Scientist: The target is RNA polymerase subunit sigma from Corynebacterium heidelbergense: MPATSPIESRARELLRGMAGTTGNDAVAYFEQLYDLLQARVHGLSLRVIRDPDLAQESAQEAWLLVWDRAGSYDPRRGSAVAWIVSVAHARAVDVVRHNEALRARQSAAGRRDLVLSPQTPPELQQERSERHAVALCLGALSDKQREAILLSYYEGLTQRQVAQRVGAGLPAVKSRIRDGLTALRRCLDQ

The starting minibinder is: MSEEFREELEDYADILEYHELNDNPQGAVEAISFVVARKTVTPELKEILRKYLPKIQEVEDDDEEVREVIKELIEKMKELLNS

Predicted complex (target, then binder):
């Protein structure tokens, strides 16, 4: 087996750590993985997608898939970097195909929805922050929101169990999770 | 070689190798066909892929022969990255 590059060695460690832990430890591993590969994933997404706003959205969705599927990565079936790049590419291809299908329907319907295009150059310039990954957006939530989401989503606790764990009322926990997921989705859409 | 072309080679060598290791020759063919059909990549990458797409089309009904062409393409990309 050929020598593994330093980037591949680190990506493999971070991905394994992410899959083998929960909560803030998993988030910390994910943040390091994002920092390691964000430029490459973003660059790939932009080369596949002509629309810079859609490319950024595609890259963000690819990172959500990497987070969600980290436990399914199998090092016997390829390198960690190759797996992540392949996830990003497949997502970018899907985005292009969806956008082309939407344009074809709009052209057939007489172009009444052309103003729905989301692209603008100033928004692209503002969206180049390295802080749009899932882990960065989780870090931007309040401590209480992040805690409730991590207990519910990654430890599998019911909202009632989360309430018991954090010593809060059930309505407060429901609000933290709802508002936290809304804020997370809004952050990732940037 | 330009930096853009080098980055493309790195990405597509990784993508094609991942498909090859996961016994997914149709995924590799789809990636190649998609890139050749789009005008979003460097002329250098497109020229390489245009040489290989007809070879793939010639053997498209035989997954093992498709895999061999994909392996040959991956080797070519890696040669260029190491030059």

All structures and binding effects discussed here come from computation, not measurement.

What happens with binder substitutions Tyr18Trp, Arg38His, Lys39Phe and Asn82Ala? Tyr18, in helix 1, rests on target Ala82, Trp83 and Ser86, and loop residue Arg38 touches target Val96 and pairs with Glu100. The others lack steady contacts.

Colleague: The predicted effect is strongly negative. Trp18 reaches more of the target, but the pose shifts and His38 loses the salt bridge, which may outweigh that gain.

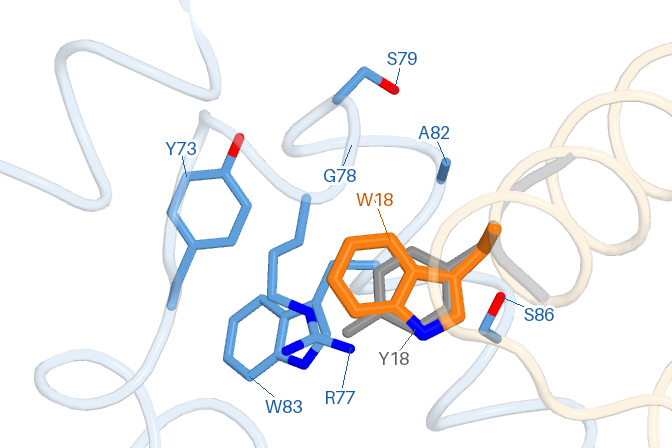
Tyr18Trp near target Tyr73, Arg77 and Trp83, with the old side chain gray, the new orange and the target blue. The close-ups each come from a single predicted structure, whose polar contacts are dashed; a bond that most other predictions lack is treated as absent in the text.

Scientist: And Tyr18Trp with Val41Lys, at a loop position without steady contacts?

Colleague: This is predicted to strengthen binding and becomes the current lead. The larger ring adds target Tyr73, Arg77 and Gly78. Lys41 makes no steady contact, so tryptophan is the likelier contributor, though it isn't isolated.

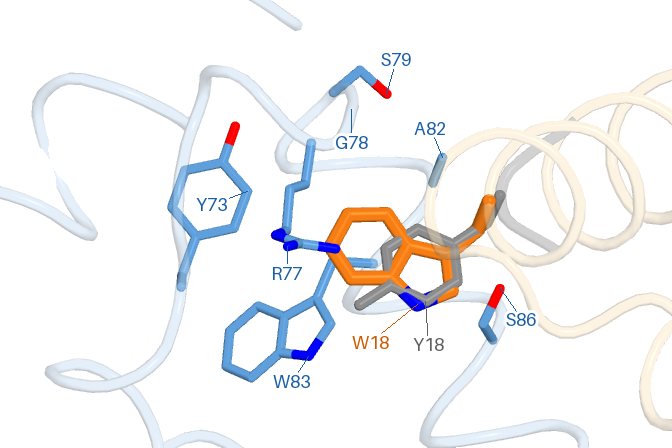
Tyr18Trp beside target Tyr73, Arg77, Gly78 and Trp83.

Scientist: What about Ala37Leu in helix 2, Leu53Phe in helix 3 and Glu60Phe in a loop? None currently engages the target.

Colleague: The predicted effect is positive, and all three join the current lead. Leu37 meets target Leu184, Arg185 and Leu188; Phe53 meets Leu181 and Arg185; Phe60 meets Lys174, Ile177 and Arg178. They probably bury a greasy helical face, including the hydrocarbon stems of its charged residues.

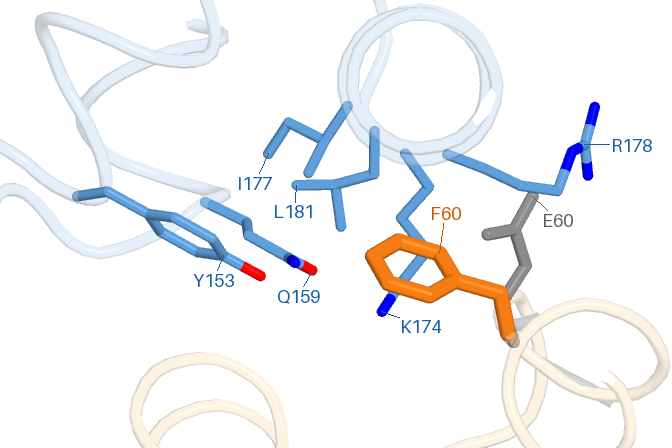
Glu60Phe near target Lys174, Ile177 and Arg178, with the old binder overlaid on the new pose.

Scientist: Asp11Ser and Asp61Glu? Asp11, in helix 1, bridges target Arg40 and Arg47, while loop residue Asp61 pairs with target Arg178.

Colleague: They're predicted to weaken binding sharply. Ser11 only hydrogen-bonds to Arg47, and Glu61 merely touches Arg178. Losing three salt bridges is the likely cost.

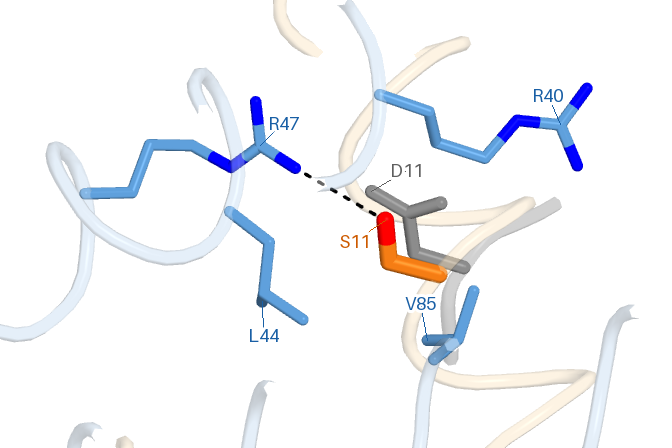
Asp11Ser near target Arg40 and Arg47.

Scientist: Take Tyr12His, Gln26Tyr, Phe34His and Lys39Glu. On the target, Tyr12 hydrogen-bonds to His89 and Gln26 to Gln159, Phe34 covers Val48, Val93 and Val96, and Lys39 contacts Arg50 and Glu130.

Colleague: The predicted effect is very negative. Glu39 keeps its backbone bond to target Arg50, but both other hydrogen bonds vanish. His34 still meets the valines, though its polar ring probably suits them poorly.

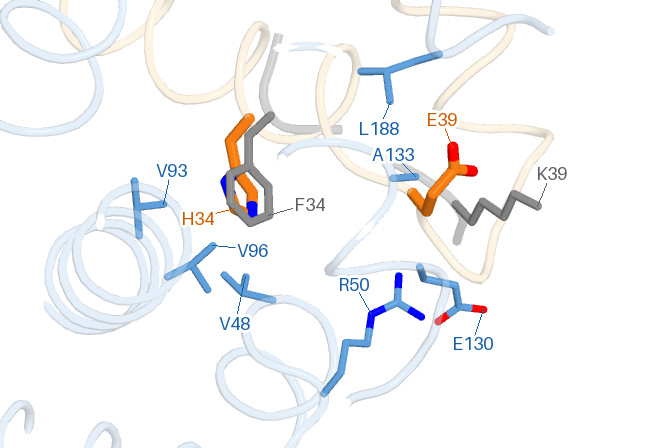
Phe34His and Lys39Glu with target Val48, Val93, Val96, Arg50 and Glu130.

Scientist: How about Ile15Thr and Phe60Glu? Ile15, in helix 1, lies against target Val85 and His89, and Phe60 against the Ile177 patch.

Colleague: Binding is predicted to weaken greatly. Thr15 trades Val85 for Ser86, and Glu60 finds no steady partner despite nearby positive charges. Both plausibly sacrifice hydrophobic burial.

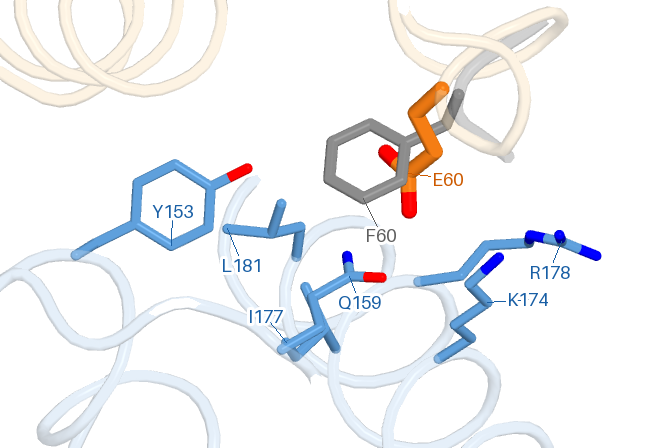
Phe60Glu near target Lys174, Ile177 and Arg178.

Scientist: Pro25Leu and Pro54Asp? Pro25, in helix 2, has no steady contact, and Pro54, in helix 3, grazes target Arg185.

Colleague: The predicted effect is roughly neutral, so the current lead stays. Leu25 remains unengaged, while Asp54 forms a salt bridge with Arg185, perhaps only repaying the cost of shedding water.

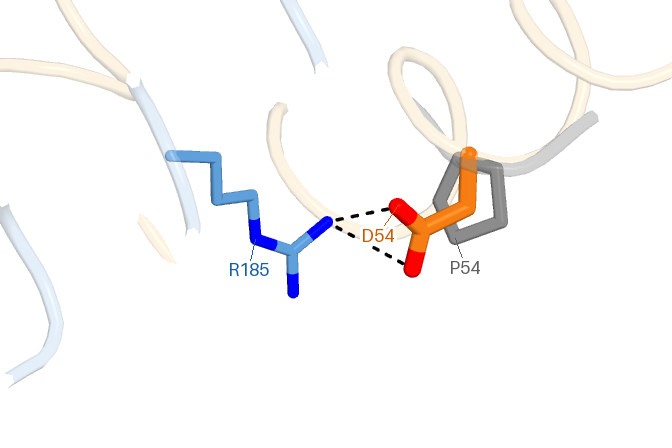
Pro54Asp beside target Arg185.

Scientist: Consider Leu21Ile, Phe34Tyr, Phe53Gln and Asp63Thr. Leu21 touches target Arg77, Phe34 the valines, and Phe53 Leu181 and Arg185. Asp63, in helix 4, pairs with target Lys174.

Colleague: A large negative effect is predicted. Ile21 and Tyr34 keep their partners, and Tyr34 adds a hydrogen bond to target Val48's backbone. Gln53 and Thr63 disengage, which probably matters more.

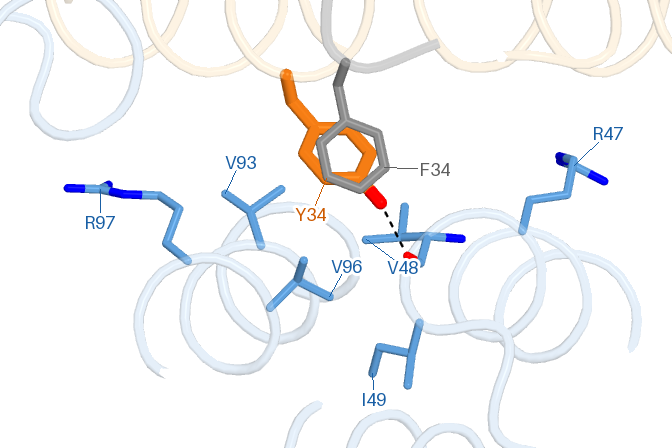
Phe34Tyr among target Val48, Val93 and Val96.

Scientist: Asp14Thr, Val36Pro, Arg38Tyr and Lys39Ala? Asp14 pairs with target Arg40, Val36 brushes Arg185, Arg38 pairs with Glu100, and Lys39 contacts Arg50 and Glu130.

Colleague: These are predicted to weaken binding substantially. Both salt bridges disappear, with Tyr38 moving to target Leu188, while Ala39 keeps the backbone bond. Proline may also distort helix 2.

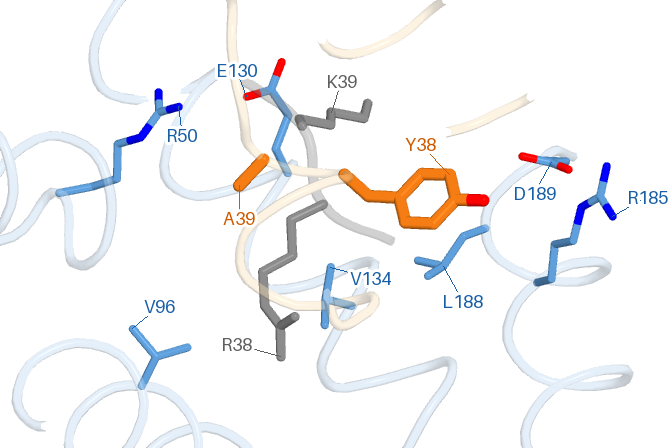
Arg38Tyr and Lys39Ala near target Arg50, Glu130 and Leu188.

Scientist: What if Glu30Asn and Lys39Phe accompany Pro54Asp? Glu30, in helix 2, pairs with target Arg97 and touches Tyr153.

Colleague: The predicted effect is negative. Asn30 swaps that salt bridge for a hydrogen bond to target Ser152's backbone, possibly a poor trade. Phe39 keeps its partners, and Asp54 again pairs with Arg185.

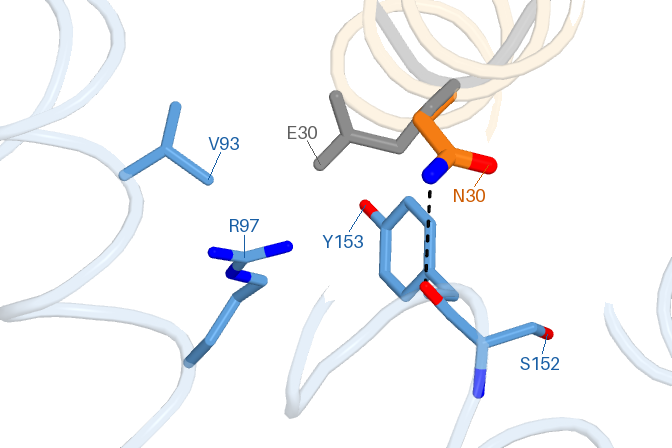
Glu30Asn near target Arg97, Ser152 and Tyr153.

Scientist: And Tyr12Phe with Phe60Ile, at the contacts with target His89 and the Ile177 patch?

Colleague: That pair is predicted to weaken binding. Without the hydroxyl, Phe12 hardly reaches His89, and Ile60 retains only target Arg178. Hydrophobicity alone seems insufficient at either position.

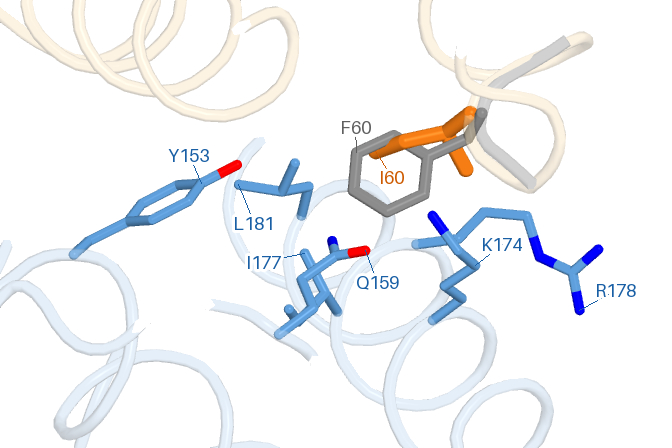
Phe60Ile near target Lys174, Ile177 and Arg178.

Scientist: What of Glu7Phe, Lys39Asp, Gln57Leu and Lys71Arg? Glu7, in helix 1, pairs with target Arg47, and Lys39 contacts Arg50 and Glu130. Gln57, in helix 3, hydrogen-bonds to target Arg178 and Thr182, while Lys71 has no steady contact.

Colleague: Here the predicted effect is positive, and the current lead takes all four. Phe7 lies against Arg47 and Leu57 against Arg178 and Leu181, while binder Asp23 gains a salt bridge with target Arg77. Asp39 keeps the backbone bond despite the like charge of Glu130, and Arg71 stays unengaged. Added burial may explain the gain, but no substitution is isolated.

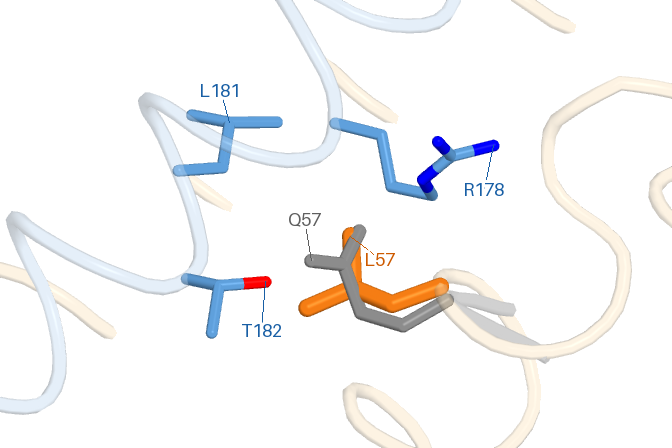
Gln57Leu beside target Arg178, Leu181 and Thr182.

Scientist: Phe34Trp, Leu37Tyr and Asp63Tyr? The existing residues contact the target's valines, Leu184 patch and Lys174, respectively.

Colleague: Predicted binding weakens markedly. Trp34 keeps the valines, but Tyr37 retains only target Leu188 and Tyr63 loses the salt bridge. The bulkier rings may fit poorly.

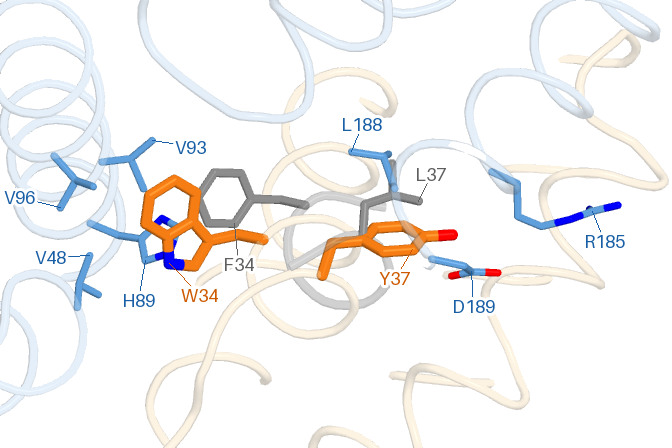
Phe34Trp and Leu37Tyr with target Val48, Val93, Val96 and Leu188.

Scientist: Then Tyr12Gln and Leu37Ala, at the contacts with target His89 and the Leu184 patch?

Colleague: The predicted effect is strongly negative. Gln12 loses His89, and Ala37 only skims target Val134 and Leu188. Alongside the tyrosine result, this suggests leucine is about the size that patch accommodates.

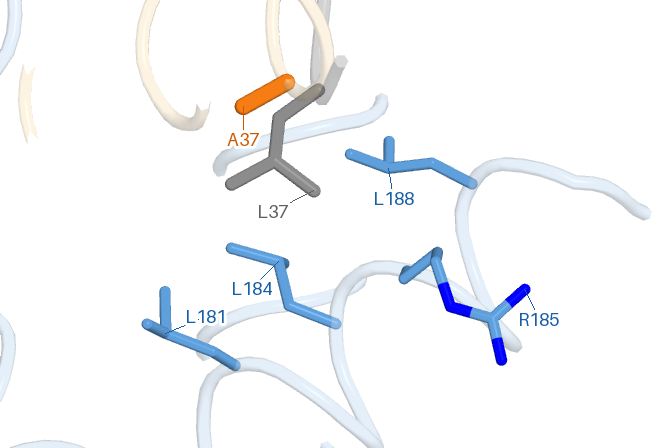
Leu37Ala near target Leu184, Arg185 and Leu188.

Scientist: How do Leu21Lys, Glu30Asn and Asp39Phe fare? Leu21 packs against and hydrogen-bonds to target Arg77, Glu30 pairs with Arg97, and Asp39 contacts Arg50 and Glu130.

Colleague: They're predicted to weaken binding. Lys21 scarcely contacts Arg77, perhaps repelled, and binder Asp23 loses its salt bridge there. Asn30 manages a hydrogen bond to Arg97, and Phe39 keeps the backbone bond. The lost charge pairs are plausible causes.

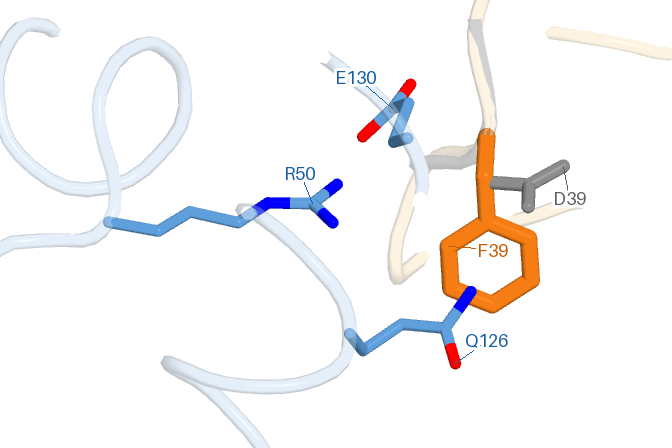
Asp39Phe near target Arg50 and Glu130.

Scientist: Glu10Lys, Asp11Glu, Ser33Tyr and Leu57Ala? Glu10 makes a backbone hydrogen bond with target Arg40, and Asp11 bridges Arg40 and Arg47. Ser33 grazes target Arg97, Tyr153 and Leu181, and Leu57 covers Arg178 and Leu181.

Colleague: The predicted effect is heavily negative. No reliable binding arrangement emerges, so contacts can't explain it.

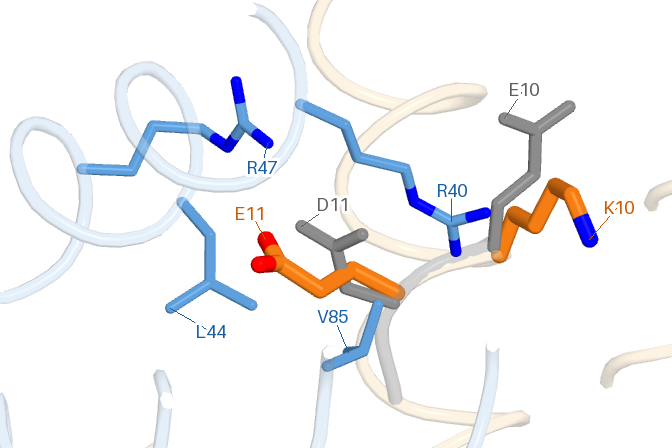
Asp11Glu and Glu10Lys near target Arg40 and Arg47, with the variant overlaid on the earlier design's pose.

Scientist: What about Leu21Phe, Ser33Thr and Leu57Gln? Leu21 touches target Arg77, Ser33 brushes Tyr153, and Leu57 covers Arg178 and Leu181.

Colleague: Binding is predicted to weaken considerably. Thr33 settles against Tyr153, but Gln57 trades its packing for a hydrogen bond to target Thr182. Phe21 hardly meets Arg77, which also loses binder Trp18 and Asp23. Both sites probably contribute.

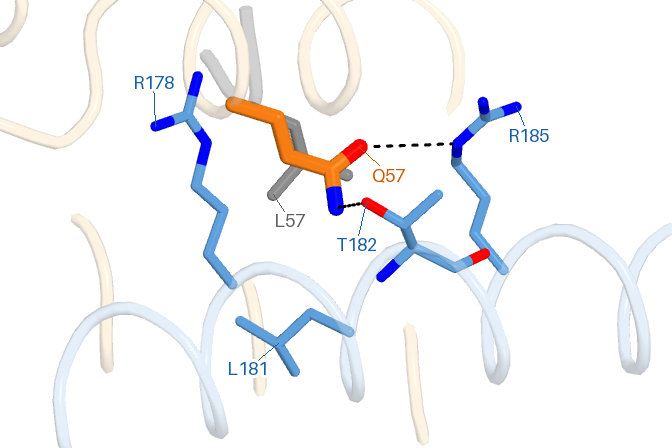
Leu57Gln near target Arg178, Leu181 and Thr182.

Scientist: Which design is best overall?

Colleague: The current lead, carrying Glu7Phe, Tyr18Trp, Ala37Leu, Lys39Asp, Val41Lys, Leu53Phe, Gln57Leu, Glu60Phe and Lys71Arg. It has a confidently modelled interface and is predicted to bind far more strongly than the start: MSEEFRFELEDYADILEWHELNDNPQGAVEAISFVVLRDTKTPELKEILRKYFPKILEVFDDDEEVREVIRELIEKMKELLNS

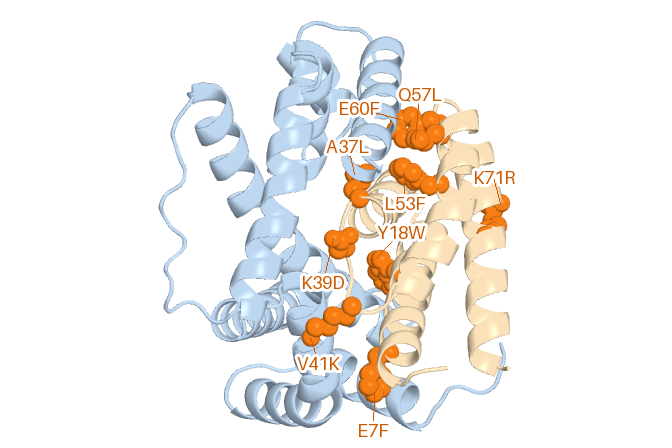
The final complex, with the target pale blue, the binder pale orange and substituted side chains as orange spheres.

Scientist: What does this target want from a binder?

Colleague: The predictions favor well-fitted hydrophobic side chains: binder Trp18 between target Tyr73 and Ser86, Ile15 on Val85, Phe34 on the valines, and Leu37, Phe53, Leu57 and Phe60 along the target helix from Lys174 to Leu188. They also favor Tyr12 hydrogen-bonding to target His89 and Leu21 against Arg77.

Around these, they favor complementary charges: binder Asp11 and Asp14 at target Arg40, with Asp11 also reaching Arg47, then Glu30 at Arg97, Arg38 at Glu100, Asp61 at Arg178 and Asp63 at Lys174. Binder position 39 holds target Arg50 through its backbone with varied side chains.

Since substitutions came in groups, individual preferences remain inferences. The predictions argue against making the hydrophobic anchors polar, resizing Leu37, dropping Tyr12's hydroxyl or breaking those salt bridges.